Exploring a minibinder against a Vibrio reactivase subunit

The target is a Vibrio protein of the glycerol dehydratase reactivase beta (small) subunit family, and the sequence used here may be one domain of it.

Target sequence: MNLFVDNKPSIHIRYNSSEFPSEWQEVLFGIEEESIPFQLEEIANQELISQAYEASQLSALSVGIACTEQEMVIHQKNLPEEAPLFTANTRTIHNSAALRALGNNAARLVKGIPFKNTFDQTGE

The binder is a minibinder of 77 residues, which starts as: DDNVLFSAKNYIKVLKALAKLFRKVKEDLKKGDGDPAPAKEKIQDIIDLFIKLVKMVFGKEITEEEAYEELEEYANQ

Predicted starting complex, target first:
């Protein structure tokens, strides 16, 4: 039997580039800071919503992420494919604190705990 | 504020989409065309996710009955 056997529970992160885009490195730090493992996979397909959804279906933690240098999509296994939880664009997110919080919150989606802080929404 | 993706409007949009999926799966279950177990499991998964998201966004624990009612209400919007 040939399985796609990923025995380690992890968030699955797919990226459309030769290396994981440095623009999103703070997101990875945010996930790691919450003690949730992730795995990276290079992909050729640029359909980010579909790729994030598929990654969420394969993830034992039910969270999938897909990105290019400019866009990132975070999805959850049980959401409808067309409605990912978060979408982010490097044109609209300009600072490392916001990128870190995005990673924190992807991990918190796994844990089922309140998103890290409401400050970021109010500037407090 | 540049952090639009953390706004309440974004989460309500996602919750409405989840509620529409909930309704669709319930409709498929009512057809009774085959094994009901996958549809029942999906319904439970949607309820569980809704409860999780309400806790994550609003800090509020709700019951499965409350989630069912809220999902139906969101599906009407």
């Amino acid at each position: 039997m040939n399985l796609f056997v990923d025995n380690k529970p992890s968030i699955h992160i797919r990226y459309n580039s030769s290396e994981f885009p440095s623009e999103w490195q703070e997101v990875l730090f945010g996930i790691e800071e919450e003690s949730i493992p992730f795995q990276l996979e290079e992909i050729a397909n640029q359909e980010l919503i579909s790729q994030a959804y598929e990654a969420s279906q394969l993830s034992a933690l039910s969270v999938g992420i897909a990105c290019t240098e400019q866009e990132m999509v975070i999805h959850q296994k049980n959401l409808p494919e067309e409605a990912p939880l978060f979408t982010a664009n490097t044109r609209t997110i300009h600072n490392s604190a916001a990128l870190r919080a995005l990673g924190n919150n992807a991990a918190r989606l796994v844990k089922g705990i309140p998103f890290k802080n409401t400050f970021d929404q109010t500037g407090e | 504020d540049d952090n639009v993706l953390f706004s309440a409007k974004n989460y309500i949009k996602v919750l409405k989409a989840l509620a529409k999926l909930f309704r669709k799966v319930k409709e498929d279950l009512k057809k009774g065309d085959g094994d009901p177990a996958p549809a029942k499991e999906k319904i439970q998964d949607i309820i569980d996710l809704f409860i999780k998201l309400v806790k994550m966004v609003f800090g509020k624990e709700i019951t499965e009955e409350e989630a069912y009612e809220e999902l139906e209400e969101y599906a009407n919007q």

The site lies between target residues Q76 and F119. It includes a loop carrying N78, L79 and P80, a strand with L85 and F86, helical residues such as L102, N105 and L109, and a loop running through G112, I113 and F115. The binder meets it with an N-terminal loop and two helices.

All structures and binding outcomes here come from computation, and none is measured. Each step mutates the working design, meaning the best binder so far, and is judged against it.

1. What does L to K at position 49, in the binder's second helix, do? It brings a large predicted loss. The leucine rests against target Q76, N78 and L79, whereas the lysine variant cannot be placed on the target with confidence. A charge is probably costly in this partly hydrophobic spot, though there is no reliable structure to confirm that.

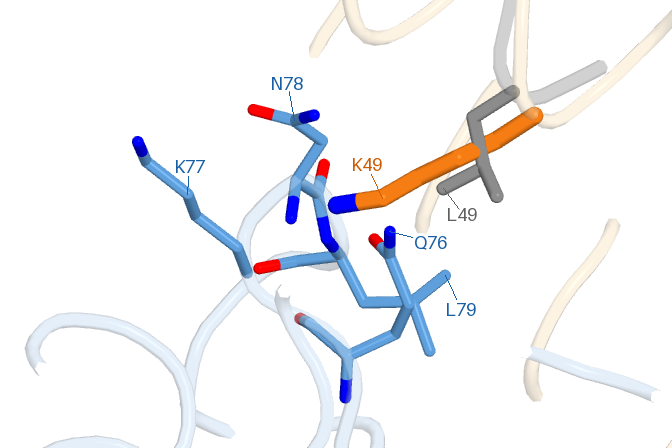
L to K at position 49, laid onto the earlier design's pose, with the old side chain gray, the new one orange and target Q76, K77, N78 and L79 blue. In every panel, a dashed line is a polar contact in that particular model; the description keeps to bonds found in a majority of the models.

2. How does L to P at position 5, in the binder's N-terminal loop, fare? It is predicted to be neutral, and the leucine stays. Leucine lies against target I93 and L102, while proline only grazes target F86. Those leucine contacts seem to add little here, or proline's stiffer backbone may offset their loss.

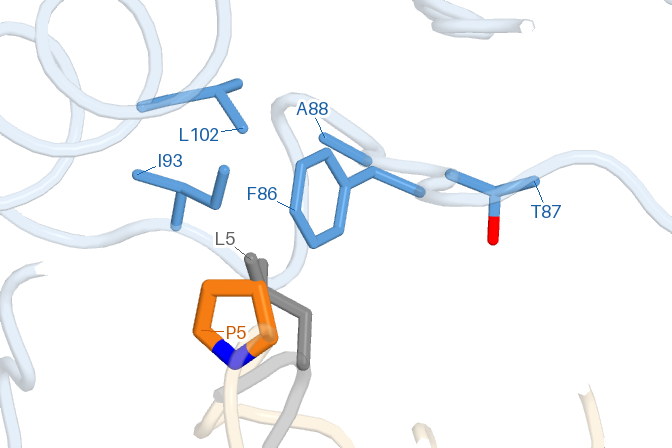
L to P at position 5, with target F86, I93 and L102.

3. What comes of combining D to M at position 1, Y to W at position 11 and K to H at position 52? The set is predicted to be strongly deleterious. Position 1 has no lasting contact either way. Tryptophan in the first helix keeps tyrosine's contacts with target L85 and F86 but loses F115. In the second helix, lysine's hydrogen bond to the target L109 backbone disappears, and the shorter histidine only brushes L109, G112 and I113. Binder K42 gains a hydrogen bond to target N78, apparently too little to compensate. No single mutation can be blamed.

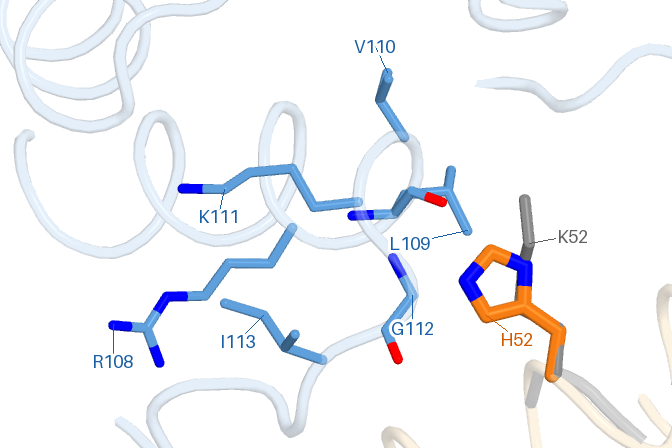
K to H at position 52, with target R108 through I113.

4. What happens with F to A at position 6, in the binder's loop? The prediction is about unchanged, so phenylalanine remains. Its ring sits against target F86 and N105, while alanine makes no steady contact. In this version of the loop, the ring appears to contribute little overall.

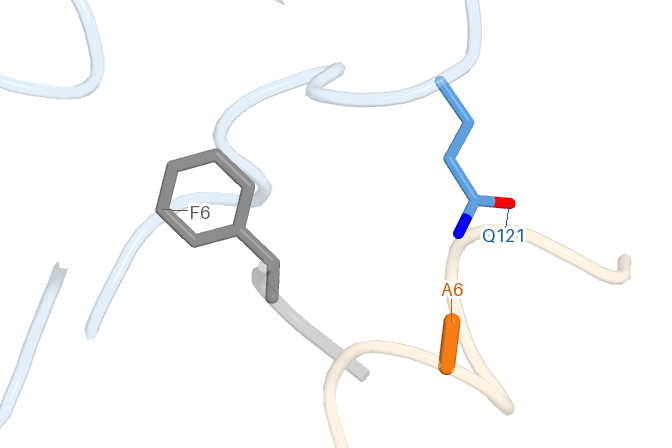
F to A at position 6, with the old binder laid onto the new pose and target Q121 drawn.

5. How do L to I at position 5, N to L at position 10 and L to F at position 49 act together? They give a predicted loss. Isoleucine lets go of target I93 and L102. Leucine in the first helix meets target L85, F86 and F115, where asparagine only skims L85, and phenylalanine adds target L109 to the contacts of position 49. The binder shifts: its N3 reaches target N117 and its K13 hydrogen bonds to the backbone of target P84 and L85, but its V14 leaves target L79 and its D45 leaves target N78. The added contacts may come at the price of a poorer overall fit.

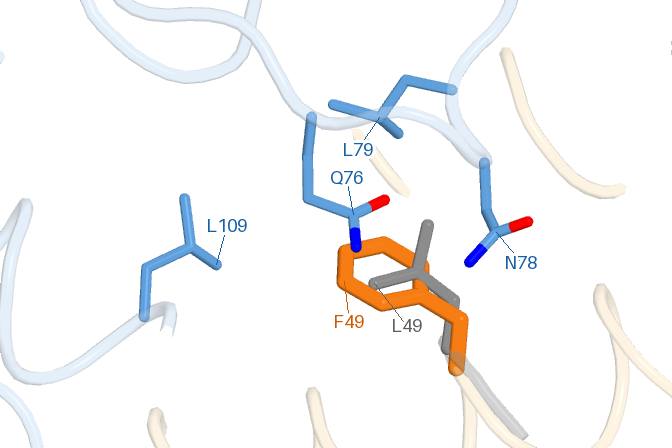
L to F at position 49, with target Q76, N78, L79 and L109.

6. What follows from N to D at position 3, V to N at position 4 and F to Y at position 22? The result is a predicted gain, and all three enter the working design. Asparagine at position 3 lightly touches target D120, and none of the new residues, in the loop or the first helix, holds a steady contact. Binder F6, however, now reaches target L102 and T118. The effect may be indirect, through a reseated loop, and cannot be assigned to one mutation.

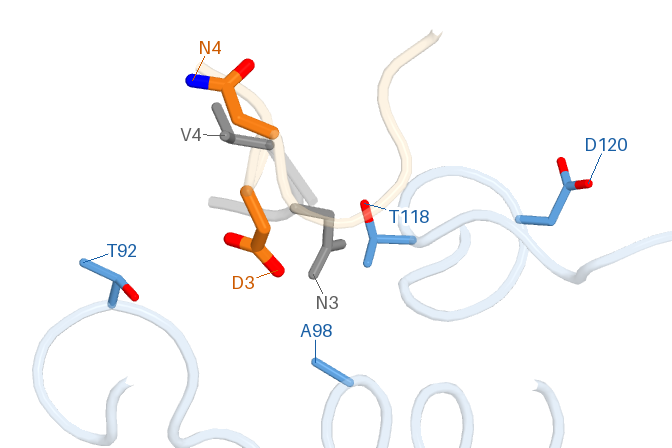
V to N at position 4 and N to D at position 3, with target T92, A98, T118 and D120.

7. What is the effect of A to L at position 17, in the first helix? It is predicted to be deleterious. Alanine sits just within reach of target P80 and A83, and leucine presses on A83 alone. The contacts do not clearly explain the loss, though this edge may have little room for bulk.

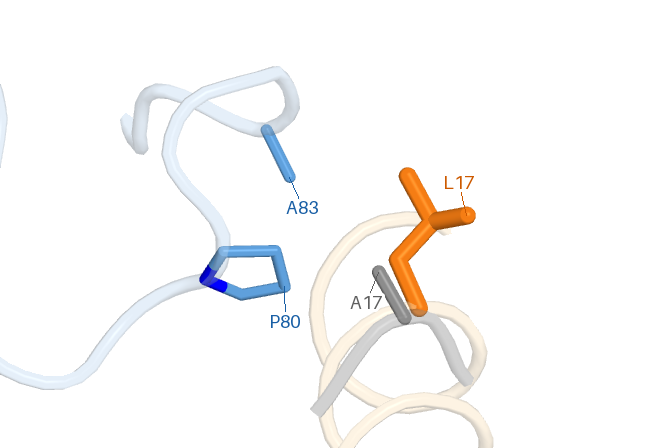
A to L at position 17, with target P80 and A83.

8. Does N to A at position 10, in the first helix, change anything? It is predicted to be neutral and is not kept. Neither side chain engages the target steadily in this comparison, which may explain the tolerance. Binder F6 loses touch with target T118 at no evident cost.

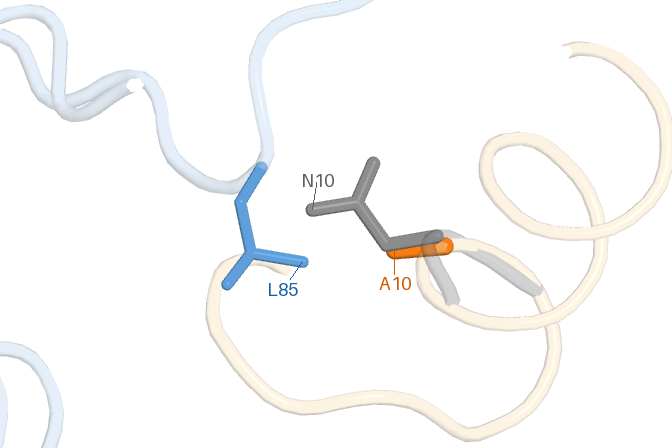
N to A at position 10, with target L85.

9. How does the design respond to L to Y at position 49? It shows a predicted loss. Tyrosine keeps leucine's partners, target Q76, N78 and L79, but the binder moves. Its F6 trades target A101 and L102 for L85, and its Y11 loses target L85. Binder L5 gains target A101, and binder N10 hydrogen bonds to the target L85 backbone. The larger, hydroxyl-bearing ring seems to require a less favorable seating.

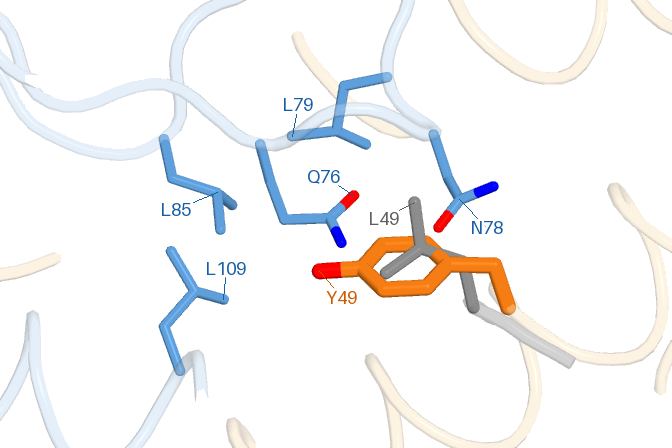
L to Y at position 49, with target Q76, N78, L79, L85 and L109.

10. What about L to F at position 49 on its own? The predicted outcome is neutral, and leucine stays. Phenylalanine also meets target Q76, N78 and L79, and the binder shifts much as in step 9, with the same changes at its F6 and Y11. Movement alone therefore does not explain tyrosine's loss. Taken with lysine, this suggests that the position tolerates a hydrophobic ring better than a polar or charged tip.

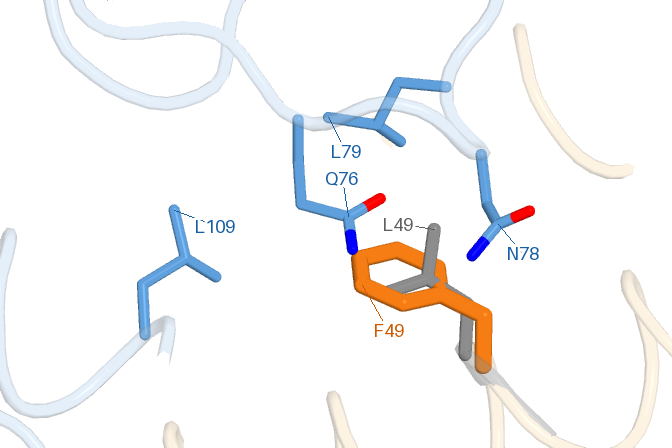
L to F at position 49, with target Q76, N78, L79 and L109.

11. Where does V to L at position 57, in the second helix, lead? It leads to a predicted loss. Both residues lean on target F115, but with leucine, binder Y11 loses its contact with target L85. The longer side chain may disturb the neighboring hydrophobic packing.

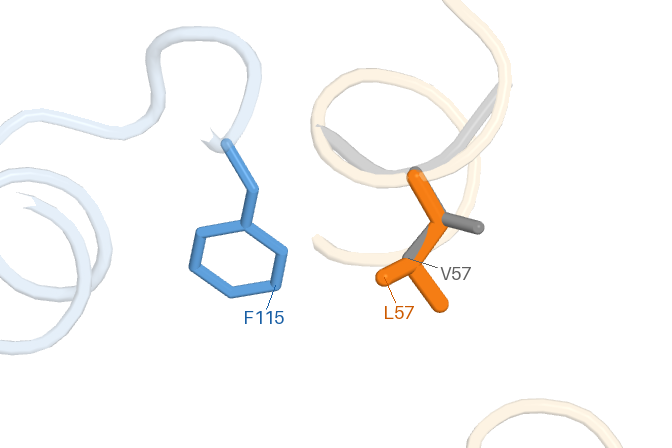
V to L at position 57, with target F115.

12. What does L to P at position 5 do in the present working design? It is predicted to be beneficial and is carried forward. Leucine here contacts target F86 and L102, while proline contacts F86 and F119. Binder D3 also gains target T92, and binder F6 gains target N105. Proline restricts the backbone and may hold the loop in a useful shape. Since the same mutation is neutral in step 2, its value seems to depend on the mutations from step 6.

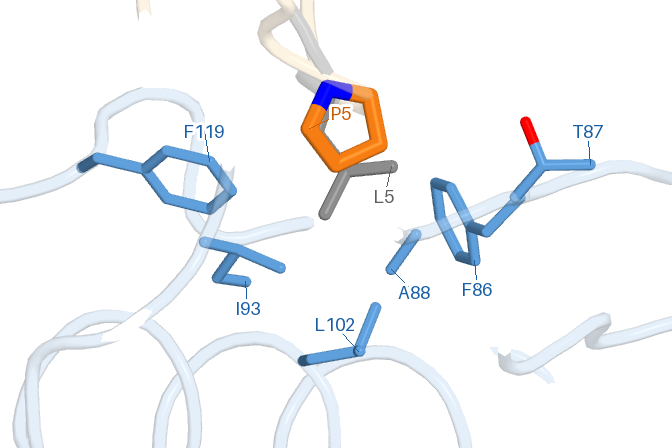
L to P at position 5, with target F86, I93, L102 and F119.

13. How does Y to M at position 11, in the first helix, turn out? The mutation is predicted to be deleterious. Tyrosine spans target L85, F86 and F115, whereas methionine keeps only L85 and F86. Tryptophan in step 3 also misses F115, so tyrosine's shape may be what bridges the target's strand and loop.

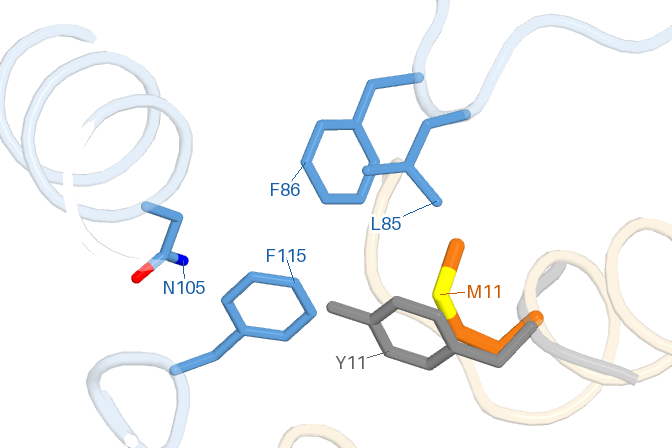
Y to M at position 11, with target L85, F86, N105 and F115.

14. What results from L to I at position 21, in the first helix? A large predicted loss follows. Both isomers rest on target P80, so the contacts do not account for it. Isoleucine branches closer to the backbone, which might strain the helix or its packing within the binder.

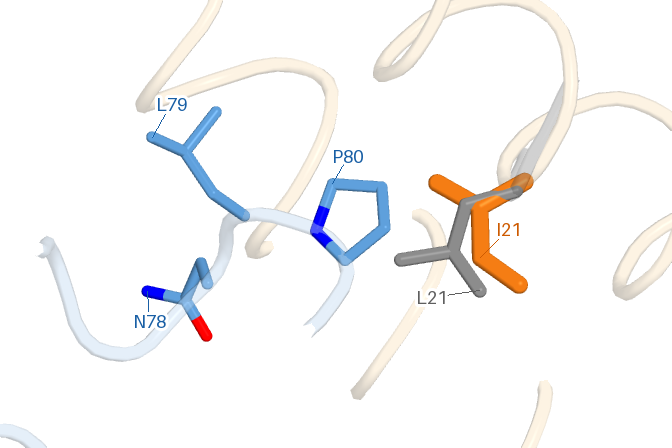
L to I at position 21, with target N78, L79 and P80.

15. How does F to N at position 6 fare? It is predicted to be strongly deleterious. The ring now nestles among target F86, A101, L102, N105 and F119, and asparagine replaces all that with a hydrogen bond to N105. A small polar side chain probably leaves this mostly hydrophobic patch uncovered. Alanine is neutral in step 4, so either the ring matters more in the altered loop or asparagine carries a penalty of its own.

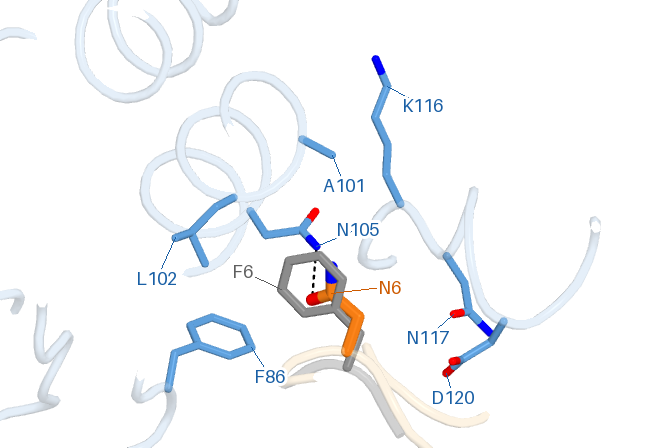
F to N at position 6, with target F86, A101, L102 and N105.

16. What happens with M to Q at position 56, in the second helix? It yields a predicted gain and joins the working design. Glutamine gives up methionine's contact with target L109 but keeps those with G112, I113 and F115, along with the backbone-to-backbone hydrogen bond to F115. It adds hydrogen bonds to the backbone of target R108 and I113, and binder L53 now reaches target F115. The amide probably suits the spot because it satisfies exposed backbone groups while matching methionine's approximate length.

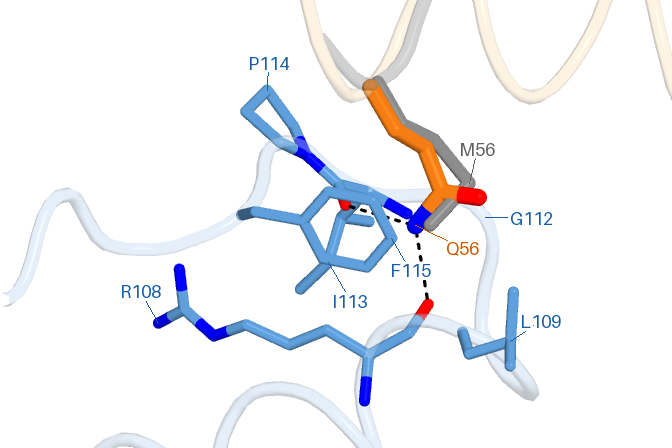
M to Q at position 56, with target R108, L109, G112, I113 and F115.

The best design overall is the one from step 16, a large predicted gain over the start. It carries N to D at position 3, V to N at position 4, L to P at position 5, F to Y at position 22 and M to Q at position 56, and its interface is modelled with confidence.

Final sequence: DDDNPFSAKNYIKVLKALAKLYRKVKEDLKKGDGDPAPAKEKIQDIIDLFIKLVKQVFGKEITEEEAYEELEEYANQ

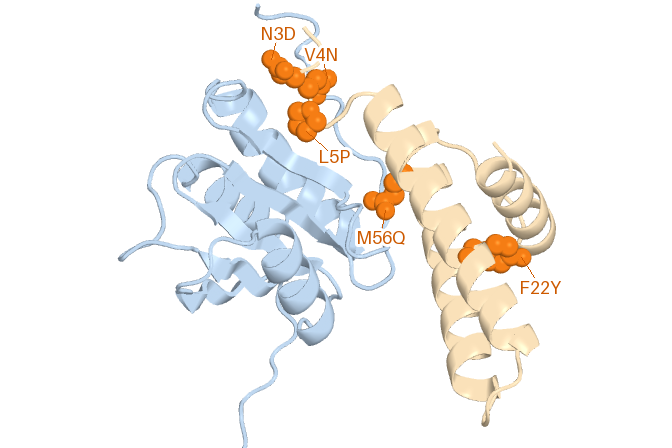
The whole final complex, with the target pale blue, the binder pale orange and the side chains that differ from the start as orange spheres.

What does this target want from a binder? The predictions favor a closely fitted hydrophobic face. Binder Y11 bridges target L85, F86 and F115, a compact valine at position 57 meets target F115, and leucines at positions 21 and 49 cover the target loop around L79 and P80. Binder V14, L18 and L53 complete that face, though no step tests them. In the binder's loop, once the step 6 mutations are present, the predictions favor proline at position 5 and phenylalanine at position 6, with the ring against target F86 and L102.

Along the target backbone from R108 to I113, they favor long side chains that form hydrogen bonds: glutamine at binder position 56 and probably lysine at 52, which is never mutated alone. In the binder, they disfavor a charged or polar tip at 49, asparagine at 6, methionine at 11, the added bulk of leucine at 17 or 57, and isoleucine at 21.